Researcher: Let's begin with the starting design, a nanobody, and how it sits. Residues are numbered sequentially along each chain.
Target, a PPM-type phosphatase domain-containing protein from a Chloroflexota bacterium, possibly one domain of it: MLWLGQFGIADGKAQEETPWVGVFPDETRGPEASDLLLIVQPATAESVEFCSELKEAVGSVFHKSKLSLTGGLLRALREAHENLREWNRKSLKEHWVAAGISCAAVRGNEVYLAQVAPAGAAFYRTSEIRQVRPQLADALEPLGMFDEFWPEFSLFEMEEGDRLLLMTPGLAQSLPEEGLAGSLALPADEVLPAVYRQANALPDCGAVLIAALPSLEGDVEEPSAKLIADG
Starting nanobody: QVQLQESGGGLVQAGGSLRLSCAASAAKSTPFFMGWYRQAPGKERAAAAAARRGGSASAADSVKGRFTISRDNAKNTVYLQMNSLKPEDTAVYYCAANRGILTGDFYWGQGTQVTVSS

Backbone model:
Amino acid sequence: MLWLGQFGIADGKAQEETPWVGVFPDETRGPEASDLLLIVQPATAESVEFCSELKEAVGSVFHKSKLSLTGGLLRALREAHENLREWNRKSLKEHWVAAGISCAAVRGNEVYLAQVAPAGAAFYRTSEIRQVRPQLADALEPLGMFDEFWPEFSLFEMEEGDRLLLMTPGLAQSLPEEGLAGSLALPADEVLPAVYRQANALPDCGAVLIAALPSLEGDVEEPSAKLIADG
Amino acid sequence: QVQLQESGGGLVQAGGSLRLSCAASAAKSTPFFMGWYRQAPGKERAAAAAARRGGSASAADSVKGRFTISRDNAKNTVYLQMNSLKPEDTAVYYCAANRGILTGDFYWGQGTQVTVSS
Repeated sequence: MLWLGQFGIADGKAQEETPWVGVFPDETRGPEASDLLLIVQPATAESVEFCSELKEAVGSVFHKSKLSLTGGLLRALREAHENLREWNRKSLKEHWVAAGISCAAVRGNEVYLAQVAPAGAAFYRTSEIRQVRPQLADALEPLGMFDEFWPEFSLFEMEEGDRLLLMTPGLAQSLPEEGLAGSLALPADEVLPAVYRQANALPDCGAVLIAALPSLEGDVEEPSAKLIADG
Repeated sequence: QVQLQESGGGLVQAGGSLRLSCAASAAKSTPFFMGWYRQAPGKERAAAAAARRGGSASAADSVKGRFTISRDNAKNTVYLQMNSLKPEDTAVYYCAANRGILTGDFYWGQGTQVTVSS
């Protein structure tokens, strides 16, 4: 079963709602329920104002979709990309909007991750971390900037003790890999507080944790997307 | 529906000035974006100057230093001060507004003619 948590910092303060973190629970509750979790990274200072609109649009399109999980993720990101392209085509360059995103669709023990740079995530298994981010350095092509649209997909079949942490890139850059590994090794409910303590100097950042817990008798526990590090 | 009402166009000599005004009516909230676009004969409509609700304002390179946009959010009104006008500034000027990038449509005024004689 998967434990879900998040925190966001805006204007130097932890808040329940921030532009960078989106949590979109599936209103249906059953083995087919799929929650959407996302991190939005503005690619320019001019894009900061639009992050909340972007996360809401992606969340809405994903949950209205009747496609597969990867089809739903792709549709949500493609629609956002095309709308941003149209805005940018009509706008002065100084008003162009572009963003990176990490979107995780969670169903059962499976996590489908779609990323458009700038984006960052870390996968933790058996005391080792693997960085999970778009691989092509010269393909830093945020949503809205170019005609081409190339999200990168990953699938994680989560096993007991596994952790997937989505982060705004600035947060990821500020965390030494050794310290991050130490934080991800903690009990699930202690990971985000530990990461938050390392992030508290950042004015704007966010993180989402997906942690696989030991199975319990009965085997069913609802995913929960709660944790605001409020000091 | 947002309705845009433009005023201030006309005929002016090269080197002169005009001030365009555009008010948004029937808007239920302050538009995120208001701006001025222009279309010269035989050309596509292009942005001349724009202002976002948060105060960011810009003008196209071809008119920077000559055109200044300002915005009164309380009145949902945008103004374009056009100085040092040139014959190549002759165009129909359209007011535009948008309430949000992913959730709002672009709204257009009917346009006002600016003619700069040499």

Modeller: All structures and outcomes here are model predictions, so experiments could disagree. The nanobody is modelled on a largely helical surface that mixes greasy and charged residues. In CDR3, binder Ile101 packs against the target's Phe50, Leu84, Trp87 and Val97, while Leu102 packs against Glu53, Leu54, Ala57, Asn83 and Leu84. The backbones of both hydrogen-bond to Glu53. Binder Phe32, Phe33, Asn98 and Phe106 all lie against Trp87. At the edge, Arg52 in CDR2 forms salt bridges with the target's Glu46 and Glu49, and framework Lys64 forms one with Glu94.

Researcher: The first variant combines Ala57 to Gln in CDR2 with Leu102 to Phe in CDR3. What happens?

Modeller: The pair is predicted to be harmless, no more, so the parent sequence stays as it is. Gln57, like Ala57, only grazes the target's His95. Phe102 keeps Leu102's contacts, including the backbone hydrogen bond to Glu53, and adds Ala80. Both side chains are greasy, which probably explains why the swap is tolerated.

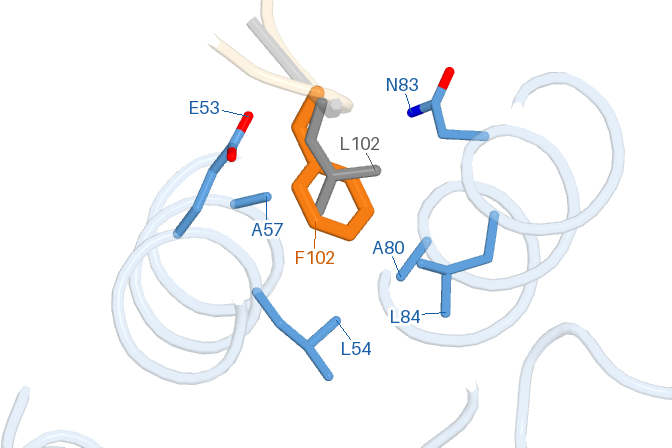
Close-up of Leu102 to Phe, with the old side chain in gray, the new one in orange and the target's Glu53, Leu54, Ala57, Ala80, Asn83 and Leu84 in blue. Here and below, any dashes link polar atoms that lie close in one sampled model; some don't hold up in repeat predictions, and the text doesn't count them.

Researcher: Next, Ser56 to Gly in CDR2 with Gly100 to Gln in CDR3. Does losing the serine side chain matter?

Modeller: By the score this variant is neither superior nor inferior, and the parent sequence is kept. Ser56 hydrogen-bonds to the target's His95; Gly56 has no side chain to do so and hardly meets it. Neighbouring Ser58 picks up a hydrogen bond to His95, and Gln100 now packs against Glu53, where Gly100 made only slight contact. Those gains may offset the loss, along with that of Phe32's packing on Trp87.

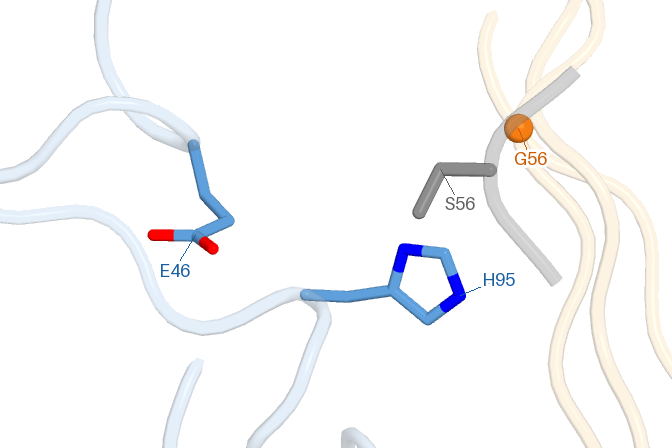
Close-up of Ser56 to Gly beside the target's Glu46 and His95.

Researcher: What about two CDR3 mutations, Asn98 to Tyr and Ile101 to Lys?

Modeller: Together they are predicted to destabilize the complex severely, so neither is carried forward. In the parent sequence, Asn98 packs on the target's Trp87 and Ile101 sits among Phe50, Leu84, Trp87 and Val97. The model finds no reliable placement for the variant, so there are no new contacts to read. A likely reason is that Lys101 brings a positive charge to a greasy spot, though Tyr98 could share the blame.

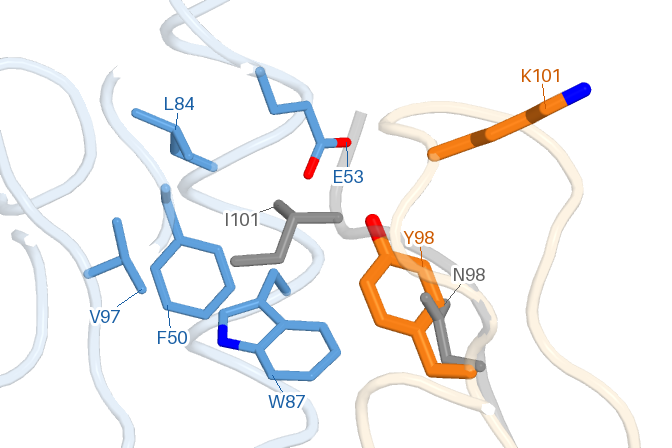
Close-up of Ile101 to Lys and Asn98 to Tyr, with the variant laid onto the parent pose near the target's Phe50, Glu53, Leu84, Trp87 and Val97.

Researcher: And Phe33 to Leu in CDR1 with Ile101 to Thr in CDR3?

Modeller: This variant is far inferior by the score, and the parent sequence stands. Phe33 packs on the target's Trp87, and Ile101 fills the same greasy spot as before. Again the prediction doesn't settle on a trustworthy pose. Thr101 is smaller and more polar than isoleucine, which plausibly hurts there, but Leu33 also gives up an aromatic ring and the two effects can't be separated.

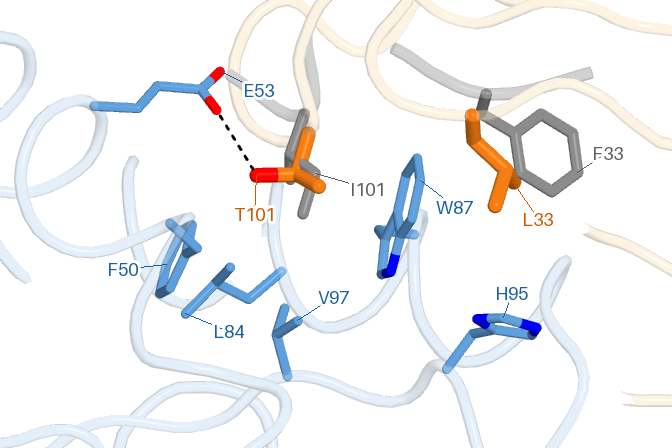
Close-up of Ile101 to Thr and Phe33 to Leu near the target's Phe50, Glu53, Leu84, Trp87, His95 and Val97.

Researcher: Now Arg52 to His in CDR2, alongside Phe106 to Leu in CDR3.

Modeller: Expect a large drop in affinity from this pair; the parent sequence is unchanged. Arg52 has salt bridges with the target's Glu46 and Glu49, a side-chain hydrogen bond to the backbone of Glu46, and packing on Phe50 and His95. Phe106 packs on Trp87 and Lys90. With both replaced, the binder's position can't be modelled with confidence. Histidine is shorter and less reliably charged than arginine, so weaker pairing with the glutamates is one possible cause.

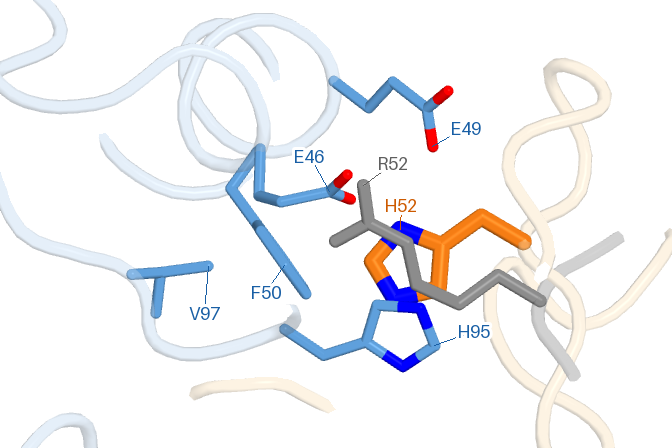
Close-up of Arg52 to His near the target's Glu46, Glu49, Phe50, His95 and Val97.

Researcher: Ser58 to Ala in CDR2 and Ile101 to Pro in CDR3 come next. How does proline fare at 101?

Modeller: The variant is predicted to strengthen binding, and both mutations enter the parent sequence. Ala58 packs on the target's Leu92, Glu94 and His95, which Ser58 only skimmed. Pro101 keeps Phe50 and Trp87 but loses Leu84, Val97 and the backbone hydrogen bond to Glu53. Ser56 gains a backbone hydrogen bond to His95. The contacts at 101 alone don't explain the gain, and nothing here shows which mutation supplies it.

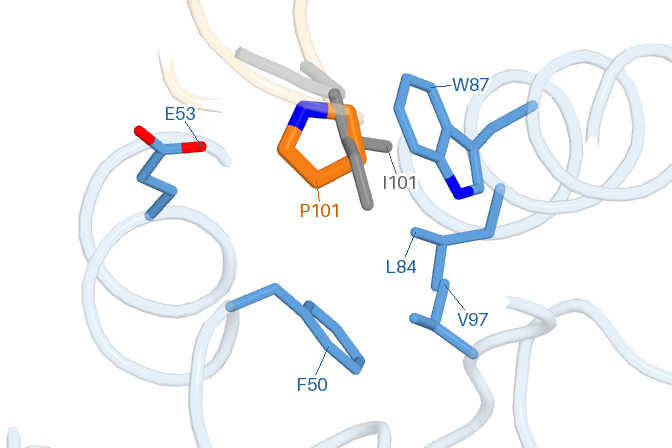
Close-up of Ile101 to Pro near the target's Phe50, Glu53, Leu84, Trp87 and Val97.

Researcher: From that parent sequence, what do Arg52 to Tyr and Gly54 to Ser do in CDR2?

Modeller: They are expected to leave affinity about where it was, so neither is adopted. Tyr52 gives up Arg52's salt bridge with the target's Glu49, but packs on Glu46, Trp87 and His95 and hydrogen-bonds to Trp87 and the backbone of His95. Ser54 loses the backbone hydrogen bond that Gly54 makes to Glu49. Tyrosine's ring and hydroxyl probably make up for the missing charge.

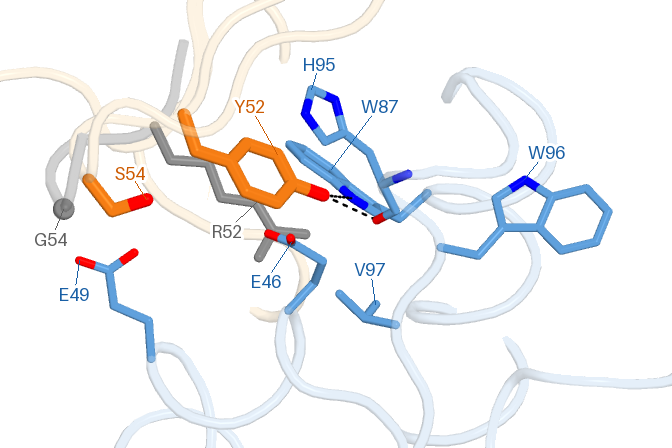
Close-up of Arg52 to Tyr and Gly54 to Ser near the target's Glu46, Glu49, Trp87, His95, Trp96 and Val97.

Researcher: Then Ala50 to Phe in CDR2 with Asn98 to Gly in CDR3?

Modeller: That variant is predicted to weaken binding, and the parent sequence holds. The binder's new Phe50 packs on the target's Ser91 and Leu92, where Ala50 made only light contact with Leu92 and His95. Gly98 loses most of Asn98's contact with Trp87, and Ser56 loses its backbone hydrogen bond to His95. The missing side chain at 98 may contribute, but the bulkier residue at 50 could equally be responsible.

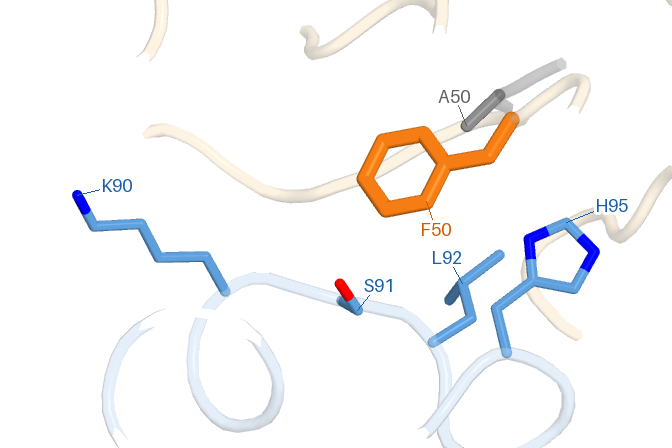
Close-up of Ala50 to Phe near the target's Lys90, Ser91, Leu92 and His95.

Researcher: Consider Gly54 to Lys and Ala58 to Thr, both in CDR2.

Modeller: No real change: the pair is predicted neither to stabilize nor to destabilize the complex, and the parent sequence remains. Thr58 packs on the same target residues as Ala58: Leu92, Glu94 and His95. Lys54 loses Gly54's backbone hydrogen bond to Glu49. Its positive charge could in principle pair with that glutamate, but the model shows only a passing touch.

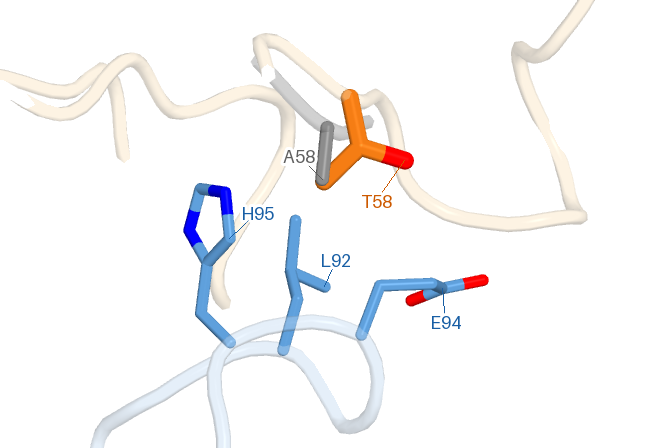
Close-up of Ala58 to Thr near the target's Leu92, Glu94 and His95.

Researcher: Does anything shift with Arg53 to Asn and Ala57 to Leu, again in CDR2?

Modeller: Very little; the variant is predicted to be harmless and isn't carried forward. Arg53 only brushes the target's Glu49 in this parent sequence, and Asn53 has no lasting contact. Leu57 meets His95 as lightly as Ala57 did. With so little contact at either position before or after, a flat result is unsurprising.

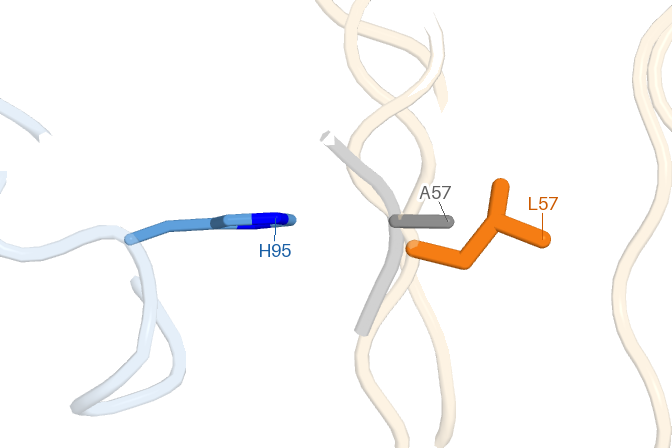
Close-up of Ala57 to Leu beside the target's His95.

Researcher: How about Ser56 to Tyr in CDR2 and Gly100 to Thr in CDR3?

Modeller: This one is inferior by the score, so the parent sequence is retained. Ser56 hydrogen-bonds to the target's His95 through both backbone and side chain. Tyr56 loses those bonds, packing instead on Glu46, Glu94 and His95 and hydrogen-bonding to the backbone of Glu94. Thr100 gains a hydrogen bond to Glu53. On paper the variant has plenty of contacts, so they don't account for the decline.

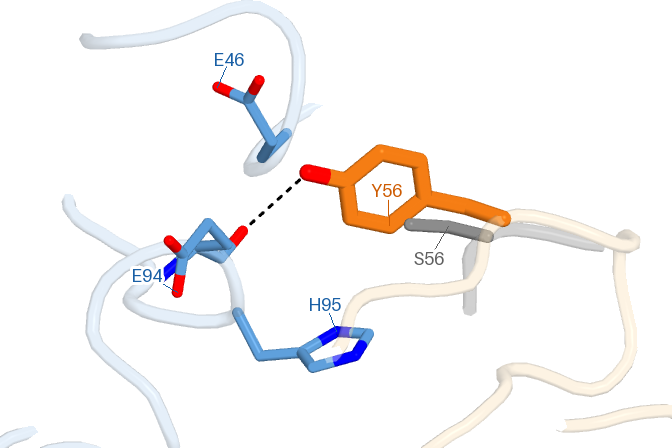
Close-up of Ser56 to Tyr near the target's Glu46, Glu94 and His95.

Researcher: Next, Gly54 to Ser in CDR2 with Gly104 to Pro in CDR3.

Modeller: The pair is expected to enhance affinity, and both mutations join the parent sequence. Ser54 keeps the backbone hydrogen bond to the target's Glu49 and adds packing and a side-chain hydrogen bond. Gly104 had no lasting contact, whereas Pro104 packs on Asn83, Glu86 and Trp87 and makes a backbone hydrogen bond to Lys90. The added contact surface probably helps. Ser54 was neutral earlier beside Tyr52, but that doesn't isolate Pro104 as the source.

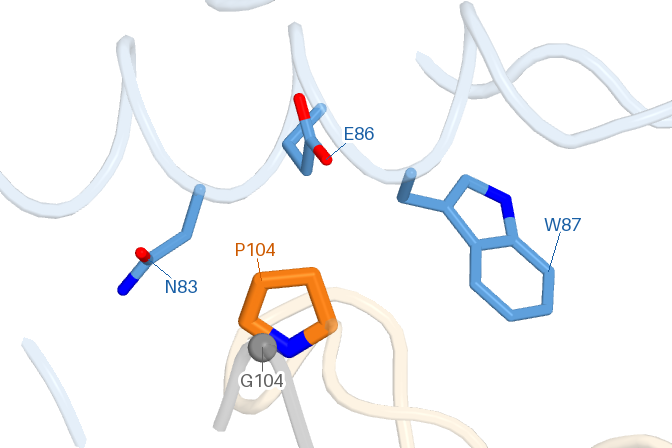
Close-up of Gly104 to Pro near the target's Asn83, Glu86 and Trp87.

Researcher: With those in place, what about Phe33 to Glu in CDR1 and Phe106 to Leu in CDR3?

Modeller: The score barely moves, and the parent sequence stays put. Glu33 still packs on the target's Trp87 and gains a hydrogen bond to His95, a polar partner that may compensate for the lost ring. Leu106 keeps Lys90 but drops Trp87. So Leu106 can be tolerated in this background, even though it was part of a very harmful pair earlier.

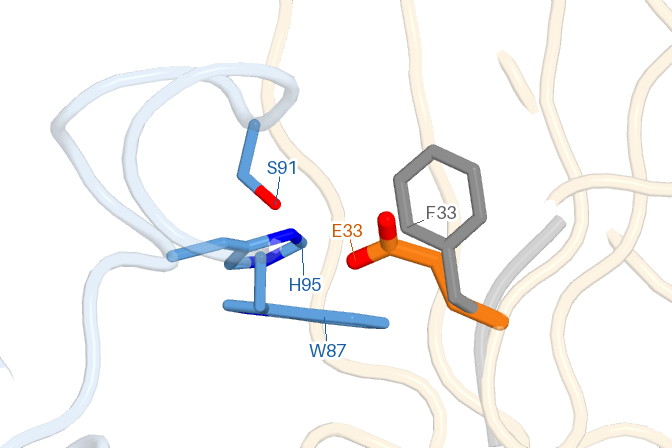
Close-up of Phe33 to Glu near the target's Trp87, Ser91 and His95.

Researcher: And Ala57 to Gln again, this time with Leu102 to Tyr?

Modeller: Another variant predicted to be harmless, with nothing adopted. Gln57 still only grazes the target's His95. Tyr102 keeps the backbone hydrogen bonds to Glu53 and Asn83 and most of Leu102's packing, though not that on Phe50 and Ala80. Its large, partly greasy ring probably suits the same patch.

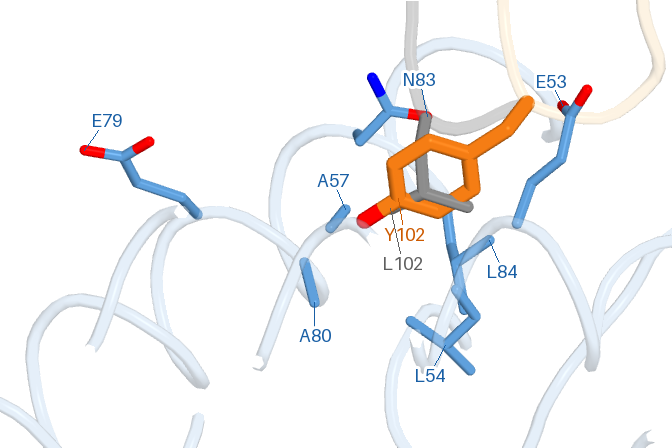
Close-up of Leu102 to Tyr near the target's Glu53, Leu54, Ala57, Glu79, Ala80, Asn83 and Leu84.

Researcher: What do Arg52 to Gln in CDR2 and Pro101 to Tyr in CDR3 do?

Modeller: They make a variant superior by the score, and both are carried forward. Gln52 keeps its packing on the target's His95 but loses Arg52's salt bridge with Glu49 and its hydrogen bonds to the backbones of Glu46 and His95. Tyr101 packs on Phe50, Glu53, Trp87 and Val97 and makes a backbone hydrogen bond to Glu53. An aromatic ring plausibly suits that greasy spot better than proline, though the two mutations weren't separated.

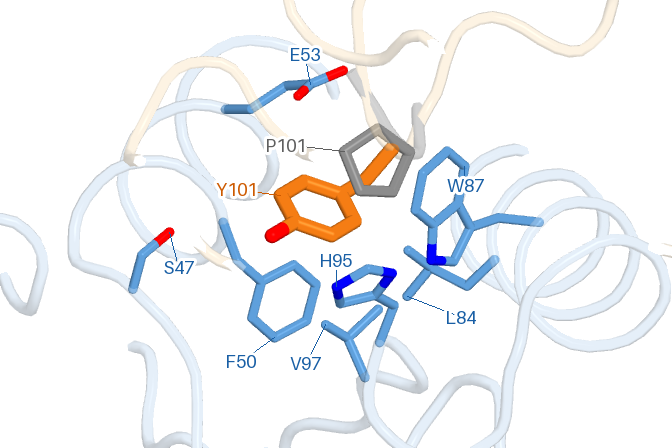
Close-up of Pro101 to Tyr near the target's Ser47, Phe50, Glu53, Leu84, Trp87, His95 and Val97.

Researcher: Which sequence is best overall, and how far has it moved from the start?

Modeller: The best is this latest parent sequence, far superior to the starting design by the score. It carries Arg52 to Gln, Gly54 to Ser, Ser58 to Ala, Ile101 to Tyr and Gly104 to Pro. In its modelled pose, Arg53 forms a salt bridge with the target's Glu49, a role Arg52 had before.
Best design: QVQLQESGGGLVQAGGSLRLSCAASAAKSTPFFMGWYRQAPGKERAAAAAAQRSGSAAAADSVKGRFTISRDNAKNTVYLQMNSLKPEDTAVYYCAANRGYLTPDFYWGQGTQVTVSS

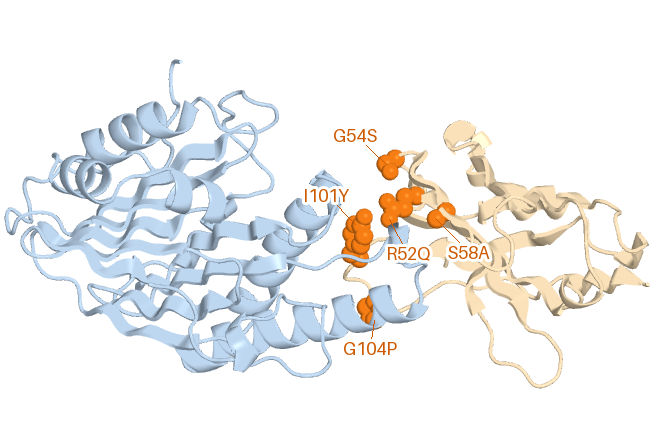
The whole final complex, with the target in pale blue, the binder in pale orange and the side chains that differ from the start as orange spheres.

Researcher: So what does this target want from a binder?

Modeller: The predictions favor a CDR3 that fills the greasy surface around the target's Phe50, Leu54, Leu84 and Trp87. Position 101 looks central: tyrosine and proline appear in improved variants, while lysine and threonine appear in very harmful ones, so avoid charge or a small polar side chain there. Position 102 accepts leucine, phenylalanine or tyrosine, all sizeable and at least partly greasy. Proline at 104 is promising, but was tested only with Ser54.

Around Trp87, keeping Asn98 is the cautious choice, since both variants that replace it do worse, each with a second mutation. Phe33 and Phe106 are sound defaults, not strict requirements. In CDR2, a small residue at 58 suits Leu92 and Glu94, and serine at 56 suits His95; tyrosine at 56 and phenylalanine at 50 both appear in weaker variants. Arginine at 52 isn't essential, as glutamine and tyrosine are tolerated, but histidine is risky. Position 57 hardly matters. At the edge, Lys64 facing Glu94 and Asp61 facing Lys93 are worth keeping for their matched charges, though neither was varied.